# Antibody Fv variants against a phage gp6-like head-tail connector

The starting design is an antibody Fv that sits on a mostly helical face of a phage gp6-like head-tail connector protein from Pseudomonadota. All structures and binding outcomes here are computed by a prediction model, and none is measured.

Target: MNLVTLEQAKEHLRVDGNDEDDLIQLKLDAAHEQAVQYLNRSVYDTQAEVDAAVDEDRPMVVNASVKTAILLTLGHLYANRETADIPDGARALLTPWRIHWGV

Starting design: VH: QVQLVQSGAEVKKPGASVKVSCKAFGYTFTDYYMHWVRQAPGQGLEWVGWINPDSGETNYAQKFQGRVTMTRDTSISTAYMELSRLRSDDTAVYYCARFDLFDHKADIWGQGTMVTVSS VL: DIQMTQSPSSVSASVGDRVTIACRASESDVNIINWYQQRPGKAPQLLIYANILLQSGVPSRFSGSGSGTDFTLTINSLQPEDFATYYCQQQALRSATFGGGTKLEIK

Numbering is sequential along each chain. Binder residues carry VH or VL, and unprefixed residues belong to the target.

CDR-L1 lies across Q8, E11, H12 and the helix around L71, while CDR-L2 reaches T68 and target L93. CDR-L3 hydrogen-bonds to R14 and the H12 backbone. CDR-H3 supplies the VH contacts, including H12, L72, H76 and G89. Each mutant is compared with the working design, the best so far.

## Mutant 1: VH D31G + VH D103I

VH D31 has no steady target contact. VH D103 hydrogen-bonds to the G89 backbone and lies against the like-charged D88. Predicted affinity decreases sharply, and no reliable pose emerges. Isoleucine may suit this polar spot poorly, though the glycine could also loosen CDR-H1.

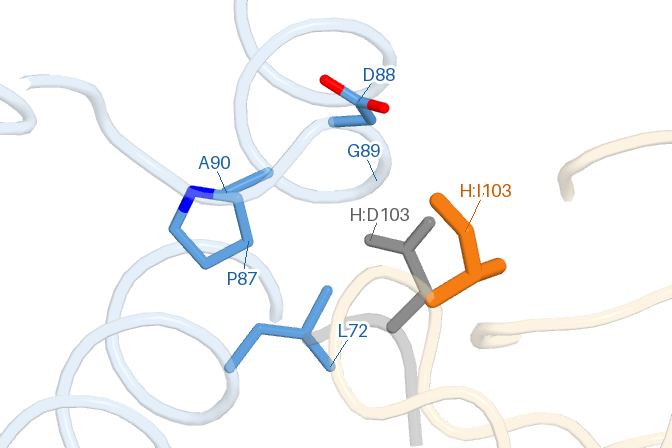
VH D103I overlaid on the starting pose near D88 and G89, with the old side chain gray, the new one orange and target residues blue. Throughout, dashed lines are the polar contacts of just the one model drawn; a bond that most other predictions lack is treated as absent in the text.

## Mutant 2: VH D103K + VH H104V + VL V30L

VH D103 bonds to G89, VH H104 bonds to H12 and touches L72 and G75, and VL V30 rests against Q8, K67 and L71. Predicted affinity is about the same, so the working design stays.

The leucine adds V4 and the lysine lies against D88, but the G89 and H12 bonds disappear, as do some contacts with G75 and Y78. Extra packing and relief of charge repulsion may offset these losses.

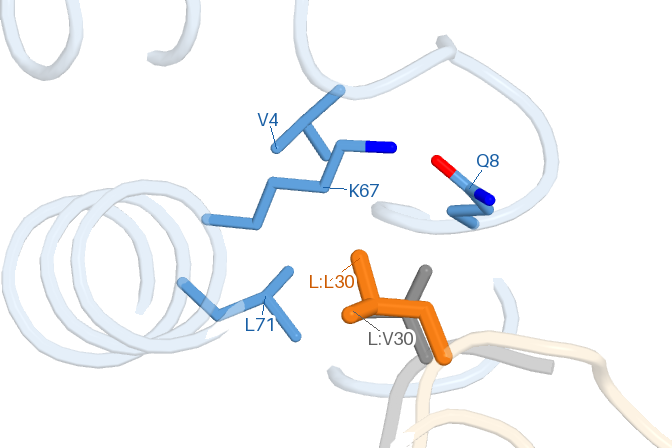
VL V30L among V4, Q8, K67 and L71.

## Mutant 3: VL N51T + VL A92N

VL N51 hydrogen-bonds to T68, and VL A92 sits against R14. This mutant is far less likely to bind, by the model, which cannot place it confidently. Asparagine may crowd the R14 region, although the threonine could share the blame.

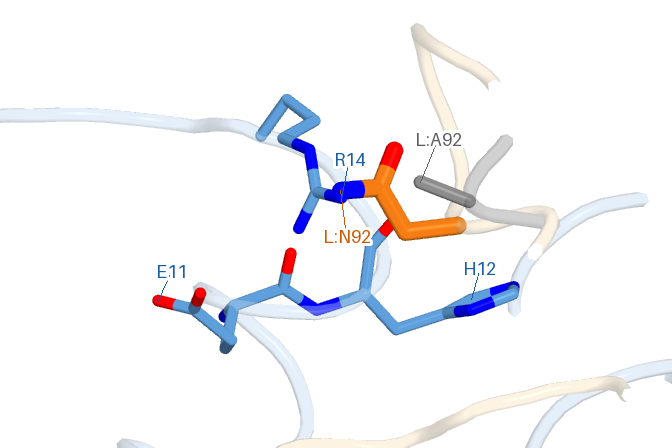
VL A92N overlaid on the starting pose near E11, H12 and R14.

## Mutant 4: VH H104Q + VL V30L + VL I52P

VH H104 bonds to H12, VL V30 meets Q8, K67 and L71, and VL I52 leans on target L93. The combination is expected to help and becomes the working design.

Glutamine keeps the H12 bond, and leucine again reaches V4. Proline only grazes target L93, and VL N51 loses its bond to T68. The leucine's longer hydrophobic reach is a plausible benefit, but it is not tested alone.

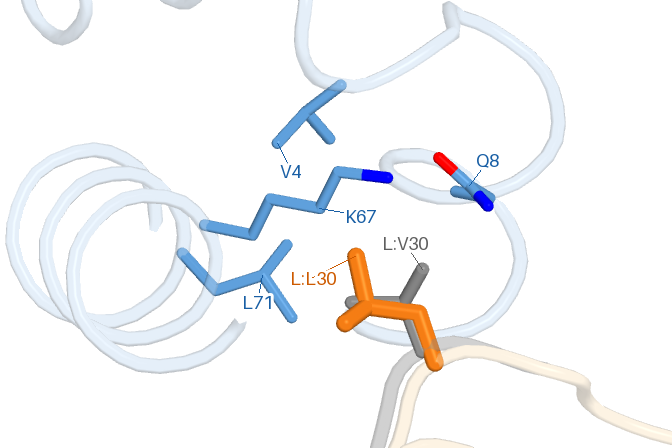
VL V30L with V4, Q8, K67 and L71.

## Mutant 5: VH Q104I + VL A92T

VH Q104 bonds to H12 and touches L72, while VL A92 adjoins R14. The pair is predicted to destabilize the complex severely, leaving no dependable pose. Both new side chains branch close to the backbone, which may be awkward here, and isoleucine's cannot hydrogen-bond.

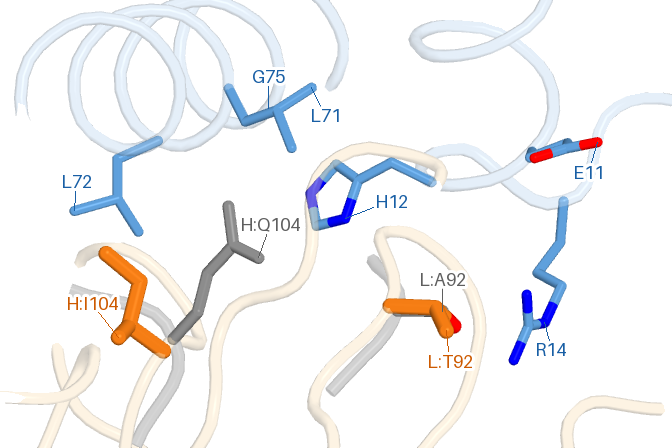
VH Q104I and VL A92T overlaid on the earlier pose near H12, R14 and L72.

## Mutant 6: VL A50L + VL A92Q + VL R94E

VL A50 brushes T68, L72 and target L93. VL A92 contacts R14, and VL R94 skims L13, R14 and V15. The result is expected to be a much weaker binder. Its placement is uncertain, so contacts offer no explanation, but enlarging both alanines may overfill the interface.

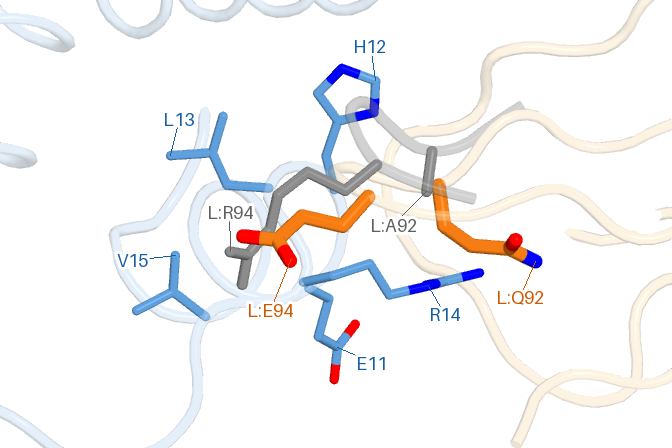
VL R94E and VL A92Q overlaid on the earlier pose along E11 to V15.

## Mutant 7: VL A50W + VL Q90Y

VL A50 lightly touches T68, L72 and target L93, and VL Q90 hydrogen-bonds to R14. Predicted affinity decreases steeply, and the model settles on no pose. Either ring could be too bulky: a lightly touching alanine need not have a cavity beside it.

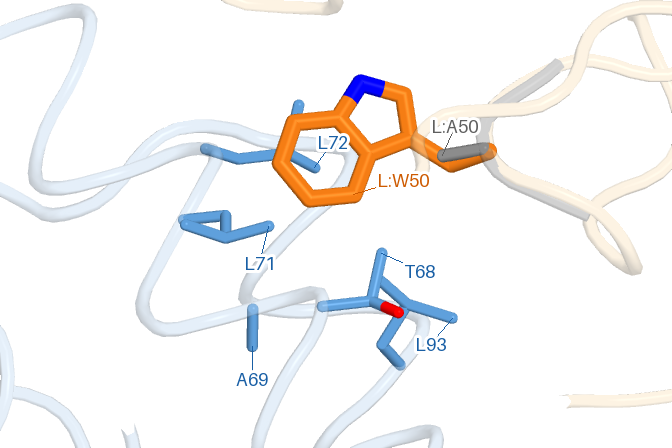
VL A50W overlaid on the earlier pose near target T68, L72 and L93.

## Mutant 8: VH Y33W + VH Q104H

VH Y33 makes no consistent contact, while VH Q104 engages H12 and L72. By the model, this mutant is more likely to bind, and both changes carry forward.

Histidine keeps those contacts and regains G75, and tryptophan just reaches A79. The imidazole ring probably combines hydrogen bonding with fuller packing, though either change could supply the gain.

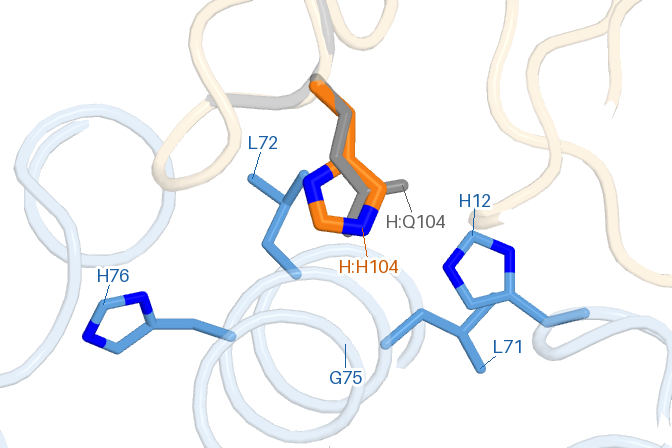
VH Q104H beside H12, L72 and G75.

## Mutant 9: VL A92T + VL L93I

VL A92 touches R14. VL L93 pairs its backbone with that of H12 and nestles among L13, G75, Y78 and A79. These changes are expected to hurt badly.

Threonine still meets R14 and the backbone bond survives, but isoleucine loses Y78 and A79, and VL Q90 releases R14. Leucine branches farther out than isoleucine, which may let it span this patch, while threonine may disturb the loop.

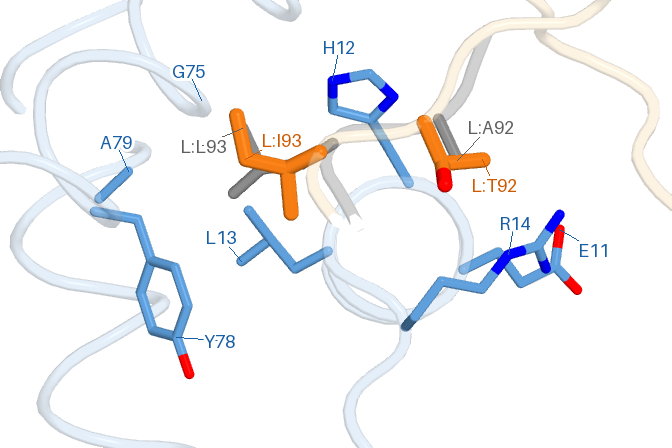
VL L93I and VL A92T with L13, R14, Y78 and A79.

## Mutant 10: VH F102H + VL L30Q

VH F102 lies against H76, and VL L30 covers V4, Q8, K67 and L71. Predicted affinity decreases. Histidine retains H76, whereas glutamine loses V4 and Q8. A polar amide probably suits that partly greasy patch less well, though the more polar ring may also cost something.

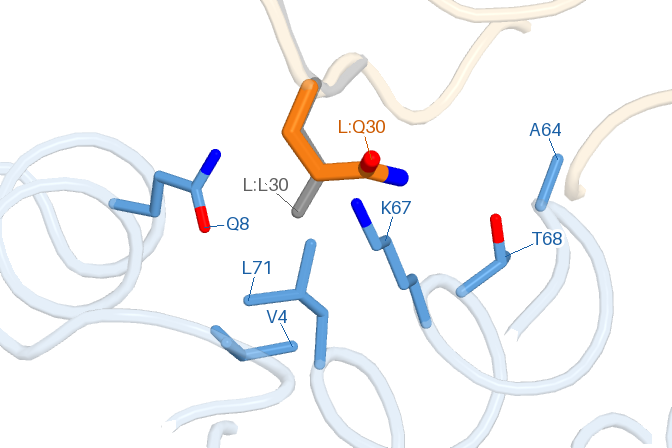
VL L30Q near V4, Q8, K67 and L71.

## Mutant 11: VL A92N + VL R94K

Both old residues now rest against R14. The mutant is expected to be a weaker binder. Both replacements keep that contact and asparagine adds H12, yet VL Q90 loses its R14 bond. Extra bulk at VL position 92 may shift the target's arginine with little in return.

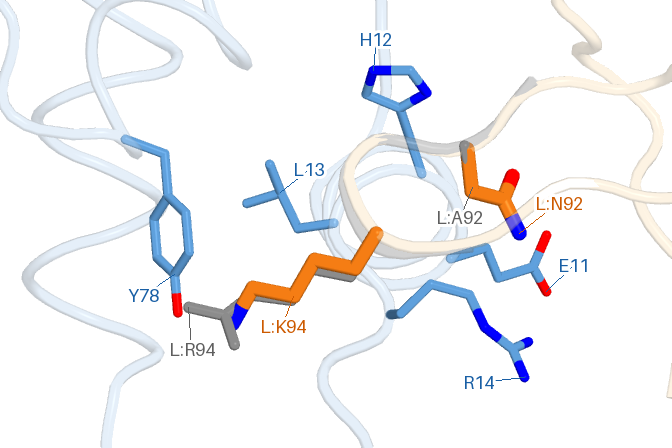
VL A92N and VL R94K around H12, L13 and R14.

## Mutant 12: VL P52I + VL S95W

VL P52 scarcely reaches target L93, and VL S95 hydrogen-bonds to R14. Together the changes are predicted to stabilize the complex, and they join the working design.

Isoleucine restores packing against target L93, and the bond from VL N51 to T68 returns, suggesting that proline distorts CDR-L2. R14 trades its bonds with VL S95 and VL Q90 for tryptophan packing and a salt bridge to framework residue VL D1. Aromatic rings often pair well with arginine, so either site could contribute.

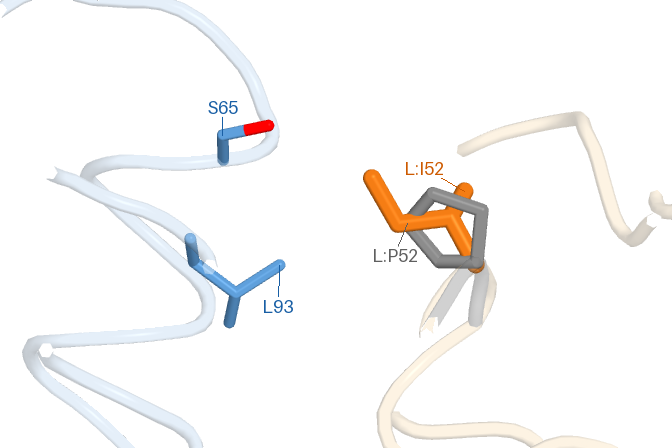
VL P52I beside target S65 and L93.

## Mutant 13: VL I32Y + VL I52L

VL I32 fits among H12, T68, L71 and L72, and VL I52 contacts target L93. The model makes this mutant less likely to bind. Leucine keeps its partner, but tyrosine loses L71. A long, flat ring may fit between these helices less well than a compact aliphatic group.

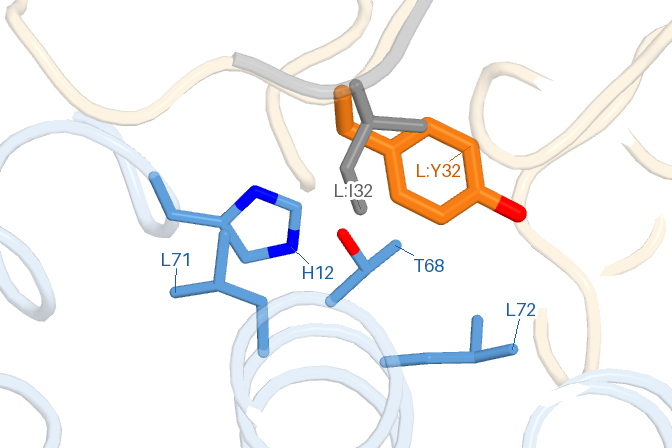
VL I32Y among H12, T68, L71 and L72.

## Mutant 14: VH F102L + VL D29S + VL A92T

VH F102 now touches H76 and P87, VL D29 bonds to Q8 near the like-charged E11, and VL A92 meets H12 and R14. A large decrease in predicted affinity follows.

Leucine and threonine keep those contacts, but serine drops the Q8 bond. VL I32 also loses H12 and L72, and VL N51 its T68 bond. The VL loops appear to shift, with no single change clearly responsible.

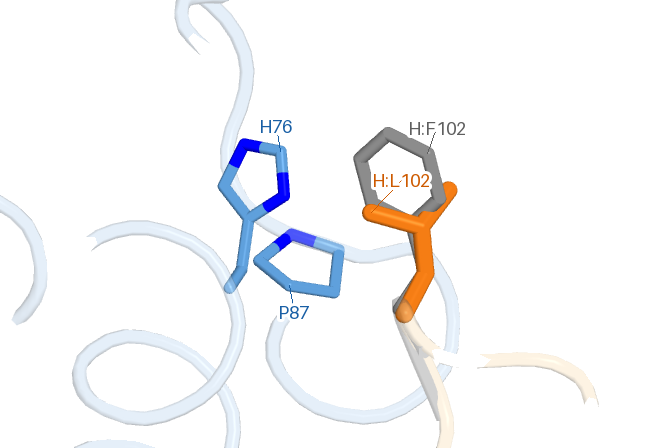
VH F102L against H76 and P87.

## Mutant 15: VH F102T + VL A50S

VH F102 rests on H76 and P87, while VL A50 grazes T68, L72 and target L93. This pair is expected to hurt greatly.

New contacts do form: threonine bonds to H76 and N80, serine touches G89, and VH N59 and VH Y60 bond to R14. However, the links from VH D103 to G89, VL D1 to R14 and VL D29 to Q8 vanish. The Fv probably settles differently, so added hydrogen bonds need not mean a better interface.

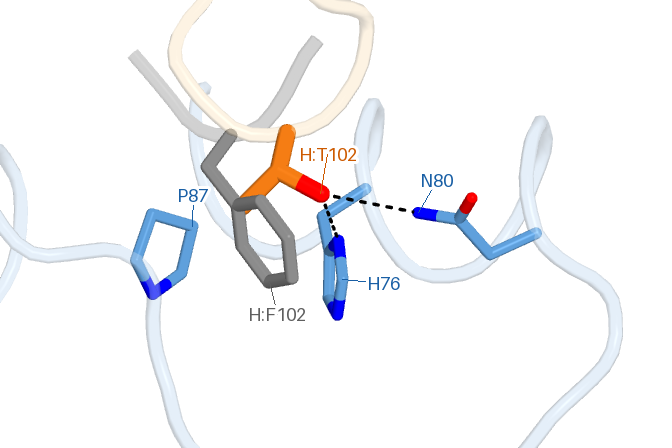
VH F102T with H76, N80 and P87.

## Mutant 16: VH D103T + VL S28N + VL I32S

VH D103 bonds to the G89 backbone, VL S28 bonds to E11, and VL I32 contacts H12, T68, L71 and L72. Binding becomes far less likely, by the model, and no trustworthy pose remains. Serine probably leaves the central hydrophobic patch poorly covered, and the other changes may disrupt hydrogen bonds.

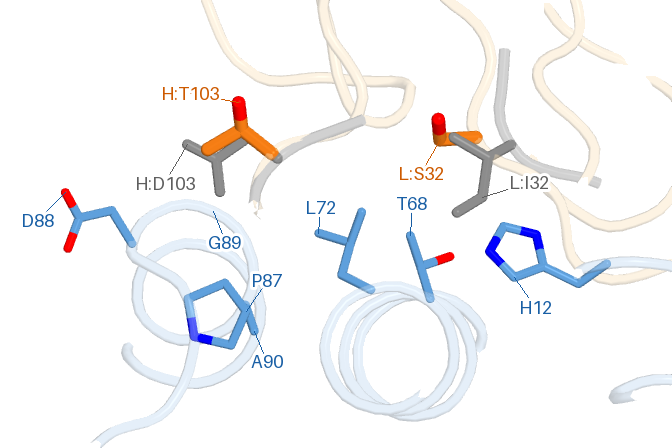
VL I32S and VH D103T overlaid on the earlier pose near H12, L72 and G89.

## The final design and what the target wants

Mutant 12 is the best overall and is expected to be a much stronger binder than the start. Its net changes are VH Y33W + VL V30L + VL S95W.

Final design: VH: QVQLVQSGAEVKKPGASVKVSCKAFGYTFTDYWMHWVRQAPGQGLEWVGWINPDSGETNYAQKFQGRVTMTRDTSISTAYMELSRLRSDDTAVYYCARFDLFDHKADIWGQGTMVTVSS VL: DIQMTQSPSSVSASVGDRVTIACRASESDLNIINWYQQRPGKAPQLLIYANILLQSGVPSRFSGSGSGTDFTLTINSLQPEDFATYYCQQQALRWATFGGGTKLEIK

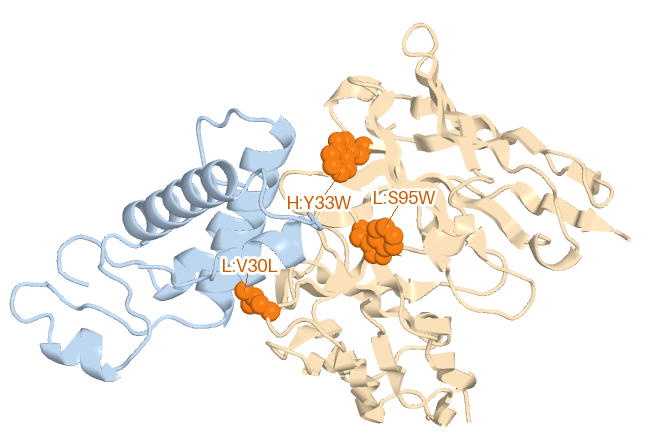
The final complex, with the target pale blue, the binder pale orange and side chains that differ from the start as orange spheres.

Because the changes come in groups, preferences at single positions are inferences. The predictions favor aliphatic side chains along the helices: VL L30 reaching V4, VL I32 over L71 and L72, VL I52 against target L93, and VL L93 spanning L13 and Y78.

They also favor rings at VH F102 beside H76 and P87, VL W95 against R14, and possibly VH W33 at A79. VH H104 offers both packing and a bond to H12. Further polar links run from VH D103 to G89, VL D29 to Q8, VL N51 to T68 and VL D1 to R14.

The predictions argue for keeping VL A50 and VL A92, since every mutant replacing either fares worse. They also disfavor polar replacements at VL L30, VL I32 and VH F102, even when new hydrogen bonds appear.